User: The target is a DUF2913 domain-containing protein from Bacteria, and the binder is a nanobody.
Target sequence: MSDITYNQAVLEFAIAGLEALSEASAKSSSVRTPAAESHFLCSWMVTALKQRTFSKLVADDLTLWIRQGRSMGAGAELKMLLEKIKAQYSYISDKQAGLGQSLNAMLTELEGQEWIVITDQEVTKKLKLDSDGCNSLVISDEQYSQRIEGDEIIKPITLYVRADETEFAQIAYRHDLLLSPGNKKSSLIKHHKAYQVWPKNLQPALTILQAL
Starting nanobody: QVQLQESGGGLVQPGGSLRLSCAASGFTFSIYAVGWFRQAPGKEREFVAASDWSGTATNYADSVKGRFTISTDNAKNTVYLQMNSLNSGDTAVYYCAARLRPRGSARSAEYYDYWGQGTQVTVSS

Computed backbone of the complex, before any changes:
């Protein structure tokens, strides 16, 4: 009947990984440096993937994180990664309603910071924005008018953004909105990346993670 | 059609306070944002304050920051402007305005779709 969501799966995985690390660190001082922590977590993820311990929804993530742990060693910072996931997906777990109002509040804040916000134009590859160096955000007329009902987002909305990704993601998160990673290849507006917000924050893959 | 009705204007002494109200009705779609503008005799209409409809993101003209507070009460479809520490430079007709969607700037009157009739605020000793 009900299936686990990506949000639930990735949160469950992050919690389990951090608990496994805590147990290992308690038993041995050799698992108490950043390098050792990432090595432990990388090995733990390999076992979890082989044994199918966690939902297949996170299998691609595990594959990617194992590769990072093997290639980057301590620089992979796998403990920090899991901590960010745990913090973010725990916080957002009850932020599923009113996201249309959340979106409008975010857009109002951006306008107050002198961003150029456009929601009433057709989006084409030749759309140019005269921003005078200002940040900008565009939502197509079709999506803004048709994908928000009342105070709820009812279908994924694409945001075309020219701004620092970390700053933009922080603003969205303050308004309880998870963002897909910025995508330049799928963007229809020159100098902008495409981001998505989803109904109920139920993205099908990992969203941009906030710094702790 | 969205209709906006201001109230709460009047005569007040310098240093005094007033609370303006703006009742919104007649809308068939969600309002994106609301704002207050003012116009003194012989001057251009100027931005005072704006808020998203839910009241969580606000912005203010520099001349009123710290003295004025915009707020909303969605249950009553009402927007407020609390004005404290009033001075003679605040004398103007105050207009409530609404935007149905973001386009352009919250600070420019040209991007507001609906306007009230205005309420007079006079600050004099």
């Amino acid at each position: 009947m009900s299936d686990i969501t990506y949000n639930q799966a990735v949160l469950e995985f992050a919690i389990a990984g951090l608990e496994a690390l805590s147990e290992a660190s308690a038993k041995s001082s050799s698992v108490r440096t950043p390098a050792a922590e990432s090595h432990f977590l990388c090995s733990w993820m390999v076992t979890a993937l082989k044994q199918r311990t966690f939902s297949k929804l996170v299998a691609d993530d595990l594959t990617l994180w194992i590769r990072q742990g093997r290639s980057m060693g301590a620089g992979a910072e796998l403990k920090m990664l899991l901590e960010k996931i745990k913090a973010q997906y725990s916080y957002i777990s009850d932020k599923q309603a009113g996201l249309g109002q959340s979106l409008n509040a975010m857009l109002t804040e951006l306008e107050g910071q002198e961003w150029i916000v456009i929601t009433d134009q057709e989006v084409t590859k030749k759309l140019k924005l005269d921003s005078d160096g200002c940040n900008s955000l565009v939502i197509s007329d079709e999506q803004y008018s048709q994908r928000i009902e009342g105070d709820e987002i009812i279908k994924p909305i694409t945001l075309y953004v020219r701004a620092d990704e970390t700053e933009f993601a922080q603003i969205a998160y303050r308004h309880d909105l998870l963002l897909s990673p910025g995508n330049k290849k799928s963007s229809l507006i020159k100098h902008h990346k495409a981001y998505q917000v989803w109904p109920k924050n139920l993205q099908p893959a990992l969203t941009i993670l906030q710094a702790l | 059609q969205v209709q906006l009705q201001e109230s709460g204007g009047g005569l007040v002494q310098p240093g005094g306070s007033l609370r303006l109200s703006c009742a919104a009705s007649g809308f068939t779609f969600s309002i994106y944002a609301v704002g207050w503008f003012r116009q003194a005799p012989g001057k251009e209409r100027e931005f005072v304050a704006a808020s998203d409809w839910s009241g969580t993101a606000t912005n203010y003209a520099d001349s009123v920051k710290g003295r004025f507070t915009i707020s909303t009460d969605n249950a009553k479809n009402t927007v407020y402007l609390q004005m404290n520490s009033l001075n003679s430079g605040d004398t103007a007709v105050y207009y409530c305005a609404a935007r149905l969607r973001p386009r352009g700037s919250a600070r420019s009157a040209e991007y507001y779709d609906y306007w009230g009739q205005g309420t007079q605020v006079t600050v004099s000793s």
Both the structures and the changes in binding discussed here are computed, not measured. I'd be thankful if you could tell me whether the Gly104Arg, Arg107Lys, Ser108Gly mutant loses or gains affinity relative to the starting design.

Advisor: It is predicted to lose affinity, so the starting design remains the best design so far. All three residues sit in the nanobody's third binding loop, CDR3 (numbering simply runs along each chain). Gly104 pairs backbone to backbone with the target's Val117, while Arg107 and Ser108 have no lasting contact. The model gives no reliable placement for the mutant, and the contacts alone don't show which edit does the harm.

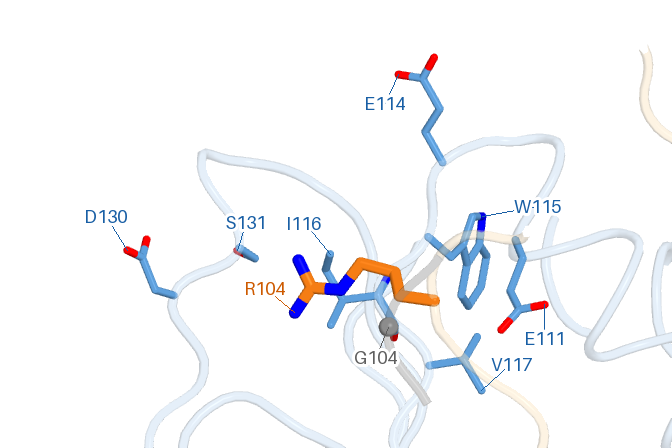
The binder's Gly104Arg edit near target residues Glu111, Trp115, Ile116 and Val117, laid onto the earlier design's pose, with the old residue gray, the new one orange and the target blue. Dashes in these pictures mark polar contacts in a single prediction; some don't hold up in repeat predictions, and the text doesn't count them.

User: Is the Tyr32Asn mutant predicted to strengthen or weaken binding to the target?

Advisor: Predicted to weaken it, and the starting design stays in place. Tyr32, in CDR1, packs on the target's Asn104, Leu107 and Glu111, and its side chain hydrogen-bonds to Thr108 and Glu111. This edit stands alone, so the loss belongs to it. Asparagine is polar but smaller and has no aromatic ring, so it probably can't replace that combination of packing and hydrogen bonding. Its own position is not predicted with confidence.

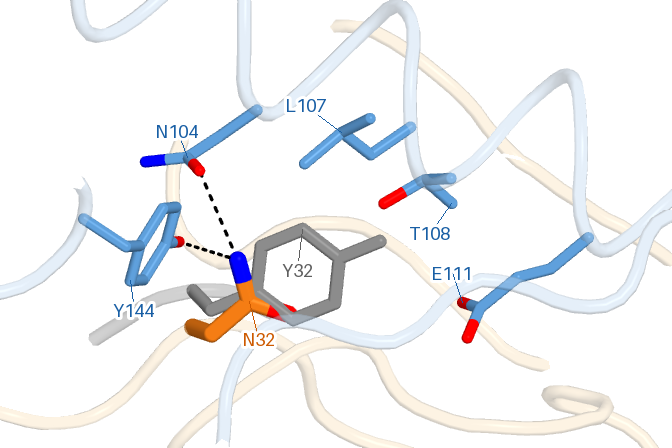
The binder's Tyr32Asn edit beside target residues Asn104, Leu107, Thr108 and Glu111.

User: Does combining Ala33Ile, Ala57Gln and Pro102Leu compromise binding relative to the best design so far?

Advisor: Yes, the prediction is that it does, and none of the three is kept. Ala33 in CDR1 only grazes the target's Thr108. Ala57 in CDR2 packs on target residues Ala105, Thr108 and Glu109. Pro102 in CDR3 packs on Leu107, Val117, Thr119 and Tyr144 of the target, and its backbone bonds with Thr119. All three new side chains are bulkier than the alanines or more flexible than the proline they replace, which may disturb a close fit. The edits can't be judged separately, and the modelled arrangement is uncertain.

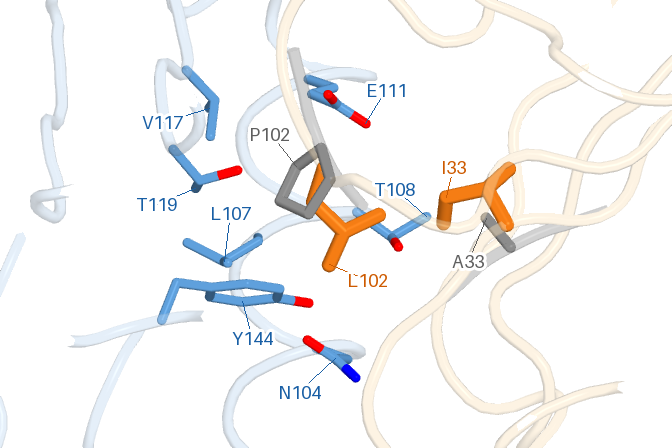
The binder's Ala33Ile and Pro102Leu edits near target residues Leu107, Thr108, Val117, Thr119 and Tyr144, laid onto the earlier design's pose.

User: What happens to binding of the target when the binder carries Pro102Tyr and Arg103Lys?

Advisor: Binding probably deteriorates, by this prediction, and the best design so far is unchanged. Pro102 is the residue that packs across the target's Leu107, Val117, Thr119 and Tyr144. Next to it, Arg103 forms a salt bridge with the target's Asp120. Lysine keeps the positive charge, so lost charge is an unlikely explanation. Beyond that, the contacts can't divide the blame, since the mutant has no trustworthy pose.

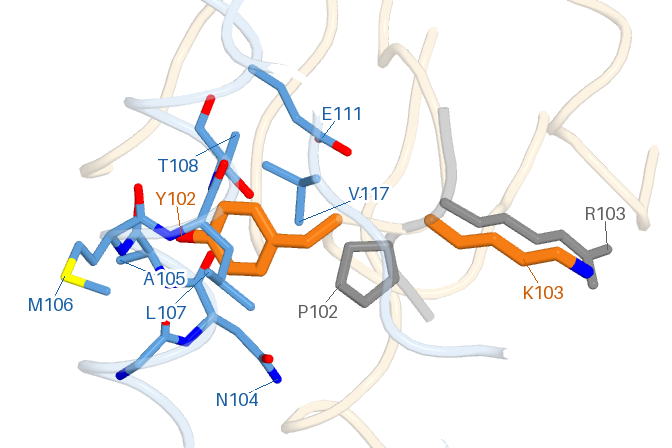
The binder's Pro102Tyr and Arg103Lys edits near target residues Leu107, Thr108, Glu111 and Val117, laid onto the earlier design's pose.

User: Would the mutant with Tyr32Trp, Arg99Ser and Gly104Pro lose or gain affinity?

Advisor: It is expected to lose affinity, and the best design so far still stands. Tyr32 has the packing and hydrogen bonds already described, Arg99 forms a salt bridge with the target's Glu111, and Gly104 pairs with Val117 through its backbone. Serine is uncharged, so it can't keep that salt bridge, which is one likely contributor. With three edits together, its share is unknown, and the model doesn't settle on where the new residues go.

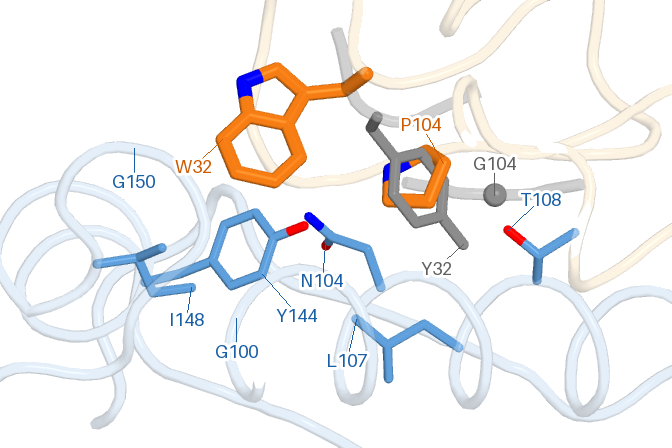
The binder's Tyr32Trp and Gly104Pro edits near target residues Asn104, Leu107, Thr108 and Tyr144.

User: Is the mutant carrying Ser30Arg, Thr56Ser and Gly104Arg predicted to strengthen or weaken binding?

Advisor: To weaken it, so nothing is carried forward. In the best design so far, Ser30 (CDR1) and Thr56 (CDR2) have only marginal contact with the target's Gly150 and Ala105. Gly104 has the backbone pairing with Val117. The contacts don't single out a culprit, and the mutant's pose is too uncertain to show what replaces them.

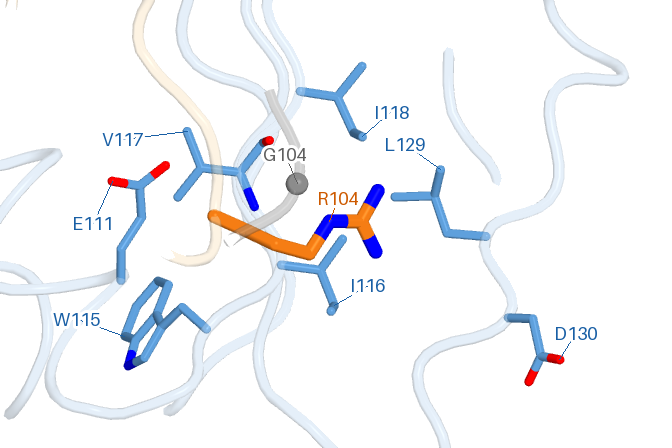
The binder's Gly104Arg edit near target residues Glu111, Trp115, Ile116 and Val117, laid onto the earlier design's pose.

User: Does Arg101Leu with Pro102Thr compromise binding?

Advisor: Yes, by prediction it compromises it, and both edits are dropped. Arg101, in CDR3, forms a salt bridge with the target's Asp141, packs on Tyr144 and hydrogen-bonds to the backbone of Thr119. Leucine has neither charge nor hydrogen-bonding groups in its side chain, so it probably gives up the polar part of this. Pro102 changes at the same time, though, so the loss isn't assigned to either edit. No clear pose emerges.

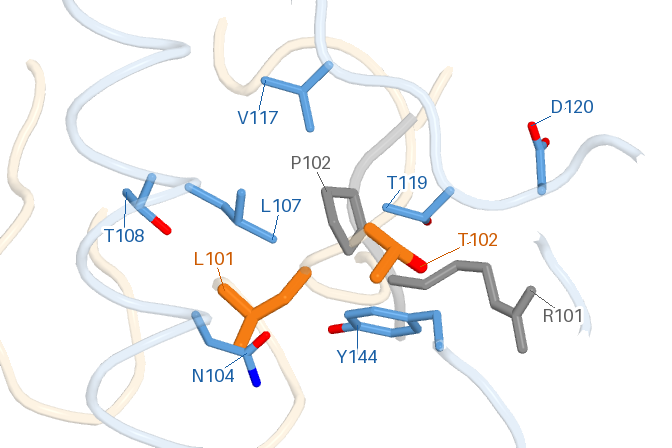
The binder's Arg101Leu and Pro102Thr edits near target residues Val117, Thr119, Asp120 and Tyr144, laid onto the earlier design's pose.

User: What happens to binding when the binder carries Arg99Asn alone?

Advisor: Binding probably improves, according to the prediction, and this mutant becomes the best design so far. That is surprising from Arg99's contacts: its salt bridge with the target's Glu111 disappears, and Asn99 makes no lasting contact. Elsewhere, the binder's Tyr111 now packs on and hydrogen-bonds to Glu111, and Arg107 forms a salt bridge with the target's Glu114. Some packing by Asp52, Ala57 and Pro102 is lost. The new contacts may compensate, but they don't fully explain the gain.

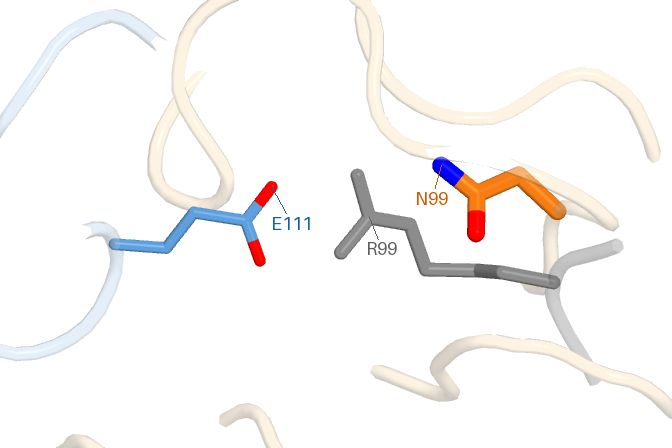
The binder's Arg99Asn edit beside target residue Glu111.

User: With Asn99 in place, does the Asp52Ser, Arg101Gly mutant lose or gain affinity?

Advisor: It is predicted to lose a great deal, so the best design so far keeps Asp52 and Arg101. Asp52, in CDR2, packs on the target's Thr108. Arg101 has the salt bridge with Asp141, hydrogen bonds to Thr119, and packing on Asp120 and Tyr144. Glycine has no side chain to make any of these, a likely part of the loss, though Asp52Ser may share it. The mutant's pose is unreliable.

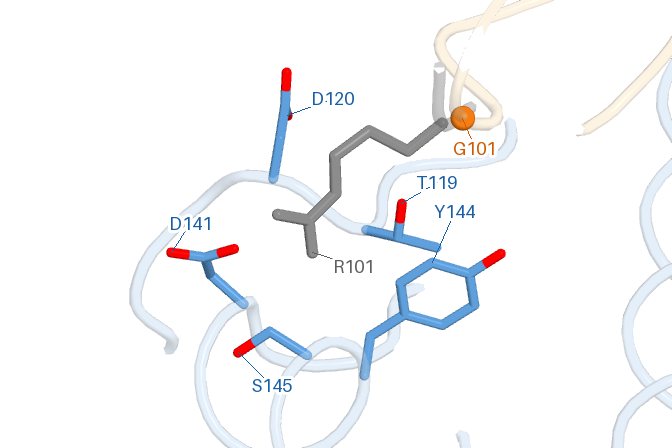
The binder's Arg101Gly edit near target residues Thr119, Asp120, Asp141, Tyr144 and Ser145.

User: Is the Ser54His, Ala57Ser, Asn59His mutant predicted to strengthen or weaken binding?

Advisor: Predicted to strengthen it, and all three CDR2 edits are carried forward alongside Asn99. Ser54 had no lasting contact; His54 packs on the target's Gln101 and hydrogen-bonds to Asp151. Ser57 packs on Ala105, Thr108 and Glu109 and hydrogen-bonds to the backbone of Ala105. His59 packs on Glu109 and Gly112 and bonds to the backbone of Thr108. Larger or more polar side chains probably help here, outweighing a few contacts lost in CDR3. Which edit matters most is unresolved.

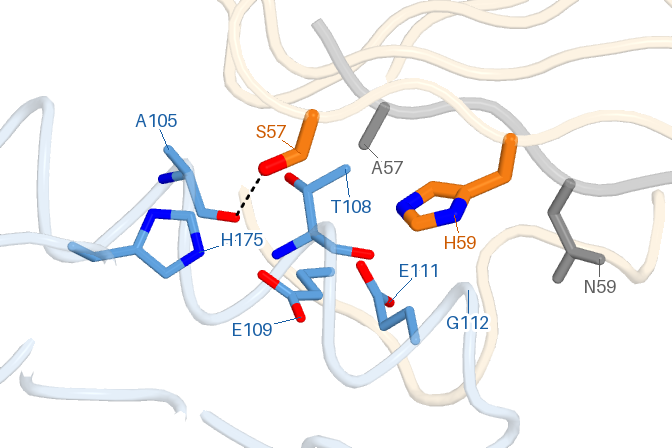
The binder's Ala57Ser and Asn59His edits near target residues Ala105, Thr108, Glu109 and Gly112.

User: Does Arg101Phe together with Ala106Asp compromise binding?

Advisor: Yes, severely, if the prediction holds, and neither edit is kept. Phenylalanine could in principle pack on the target's Tyr144, but it has no charge to pair with Asp141. Ala106 packs on the target's Glu111, where aspartate would bring a second negative charge. Unfavorable charge changes at both positions are a plausible cause, but the two can't be separated and the pose is poorly defined.

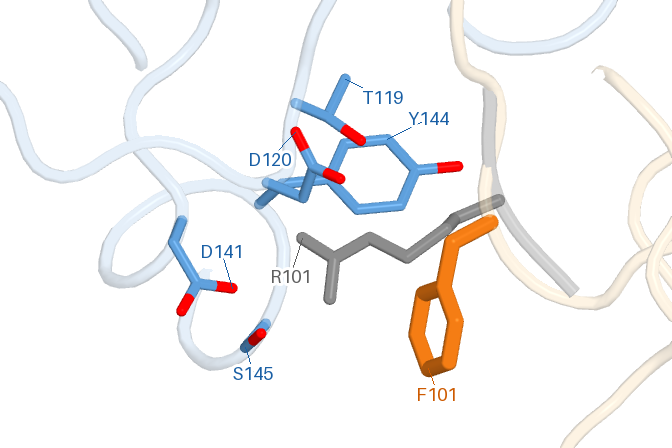
The binder's Arg101Phe edit near target residues Thr119, Asp120, Asp141, Tyr144 and Ser145, laid onto the earlier design's pose.

User: What happens to binding when the binder carries Ser57Thr, Gly104Asp and Arg107Tyr?

Advisor: Binding probably deteriorates sharply, as modelled, and the best design so far is unchanged. Ser57 has its contacts with Ala105, Thr108 and Glu109, Gly104 pairs with Val117, and Arg107 hydrogen-bonds to the backbone of the target's Gly112. Threonine retains a hydroxyl group, so losing that group isn't the explanation. The contacts don't show which edit costs most, and the mutant's placement is in doubt.

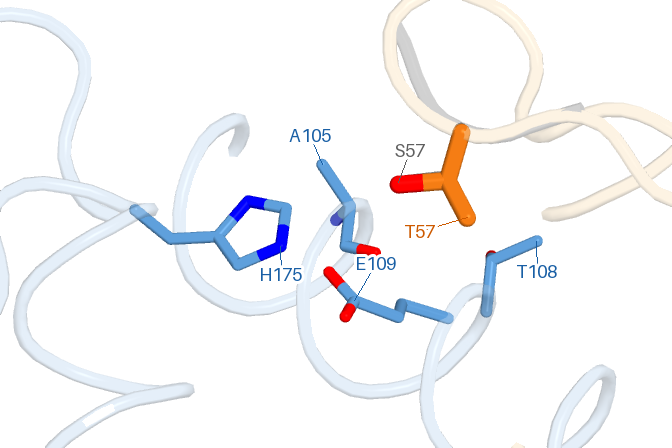
The binder's Ser57Thr edit near target residues Ala105, Thr108, Glu109 and His175, laid onto the earlier design's pose.

User: Would Asn99Arg, which restores the original residue, combined with Gly104Lys lose or gain affinity?

Advisor: It is predicted to gain affinity by a wide margin, and both edits join the best design so far. Arg99 regains its salt bridge with the target's Glu111, a natural match of opposite charges. Lys104 keeps the backbone pairing with Val117. Pro102 again pairs with the backbone of Thr119, and Arg103 packs on Asp120. Because Arg99Asn helped earlier, the value of arginine here seems to depend on its surroundings, and Lys104's own share is unknown.

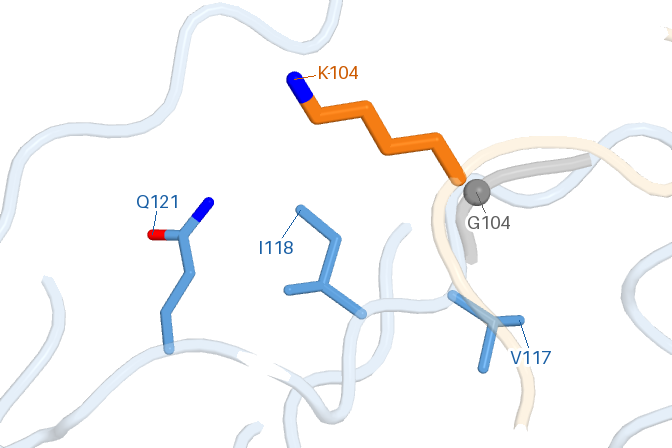
The binder's Gly104Lys edit near target residues Val117, Ile118 and Gln121.

User: Is the Asp52Gln, Arg99Lys mutant predicted to strengthen or weaken binding?

Advisor: To weaken it greatly, so Asp52 and Arg99 stay. Asp52 packs on the target's Ala105 and Thr108, and Arg99 holds the salt bridge with Glu111. Lysine is also positively charged, so charge alone doesn't account for the result. The contacts leave the cause open, and the new side chains have no dependable position.

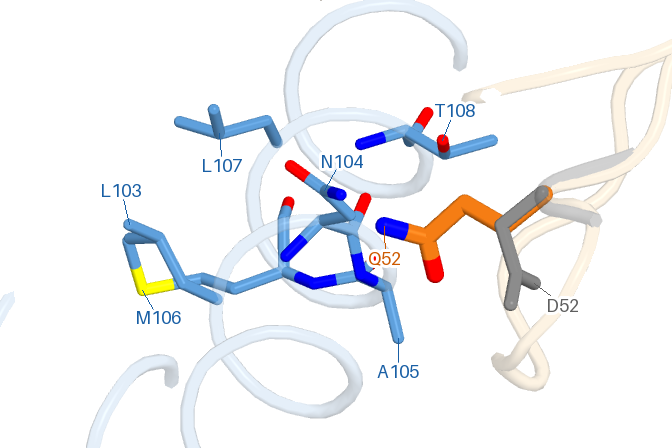
The binder's Asp52Gln edit near target residues Asn104, Ala105, Leu107 and Thr108, laid onto the earlier design's pose.

User: Does Ser57Asp, on its own, compromise binding?

Advisor: Yes, the predicted loss is large, and Ser57 is retained. Serine packs on the target's Ala105, Thr108 and Glu109 and hydrogen-bonds to the backbone of Ala105. Aspartate adds a negative charge close to Glu109, so repulsion is a likely reason. The loss is this edit's alone, though its modelled pose is unclear.

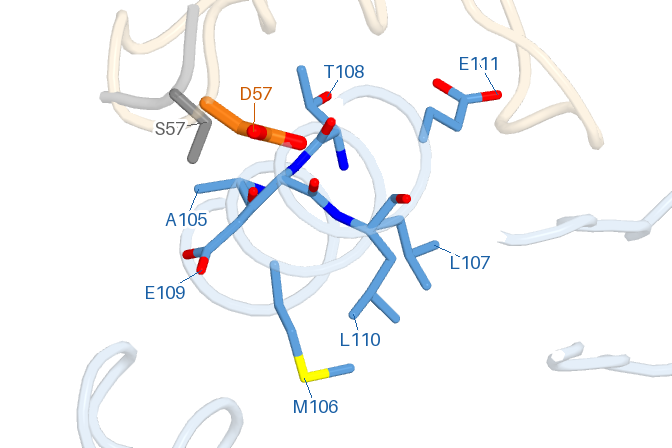
The binder's Ser57Asp edit near target residues Ala105, Thr108, Glu109 and Glu111, laid onto the earlier design's pose.

User: Which design is best overall?

Advisor: The one that gained Arg99 and Lys104. It differs from the start by Ser54His, Ala57Ser, Asn59His and Gly104Lys, and its predicted binding is far better than the start's.
Final nanobody: QVQLQESGGGLVQPGGSLRLSCAASGFTFSIYAVGWFRQAPGKEREFVAASDWHGTSTHYADSVKGRFTISTDNAKNTVYLQMNSLNSGDTAVYYCAARLRPRKSARSAEYYDYWGQGTQVTVSS

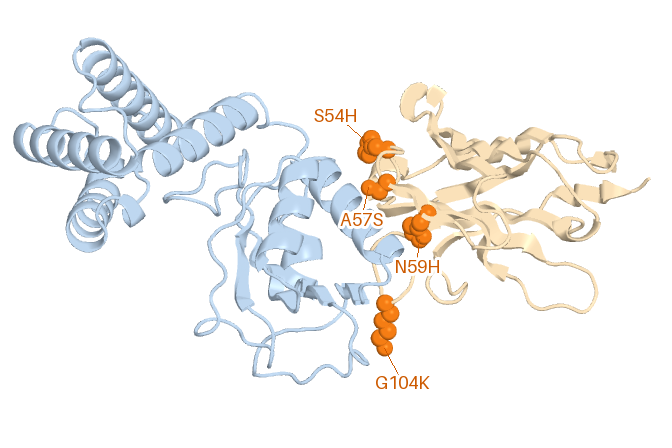
The whole final complex, with the target pale blue, the binder pale orange, and His54, Ser57, His59 and Lys104 as orange spheres.

User: So what does this target want from a binder?

Advisor: The predictions favor an aromatic residue with a hydroxyl group at position 32: Tyr32 reaches Asn104, Leu107, Thr108 and Glu111 on the target, and asparagine alone weakens binding. In CDR2, they favor Asp52, a small polar serine at 57, and histidines at 54 and 59, although the last three arrived together. A negative charge at 57 is best avoided.

In CDR3, they favor positive side chains facing the target's acidic residues. Arg101 meets Asp141, and every mutant that replaces it does worse, always with another edit present. Arg103 lies against Asp120, and Arg99 pairs with Glu111, though the benefit of Arg99 depends on context. Pro102 is also worth keeping, since every replacement comes with a predicted loss, again in company. Position 104 accepts lysine in the best design, while arginine, proline and aspartate appear only in weaker mutants; their individual effects remain untested. An added negative charge at 106, near Glu111, also looks risky.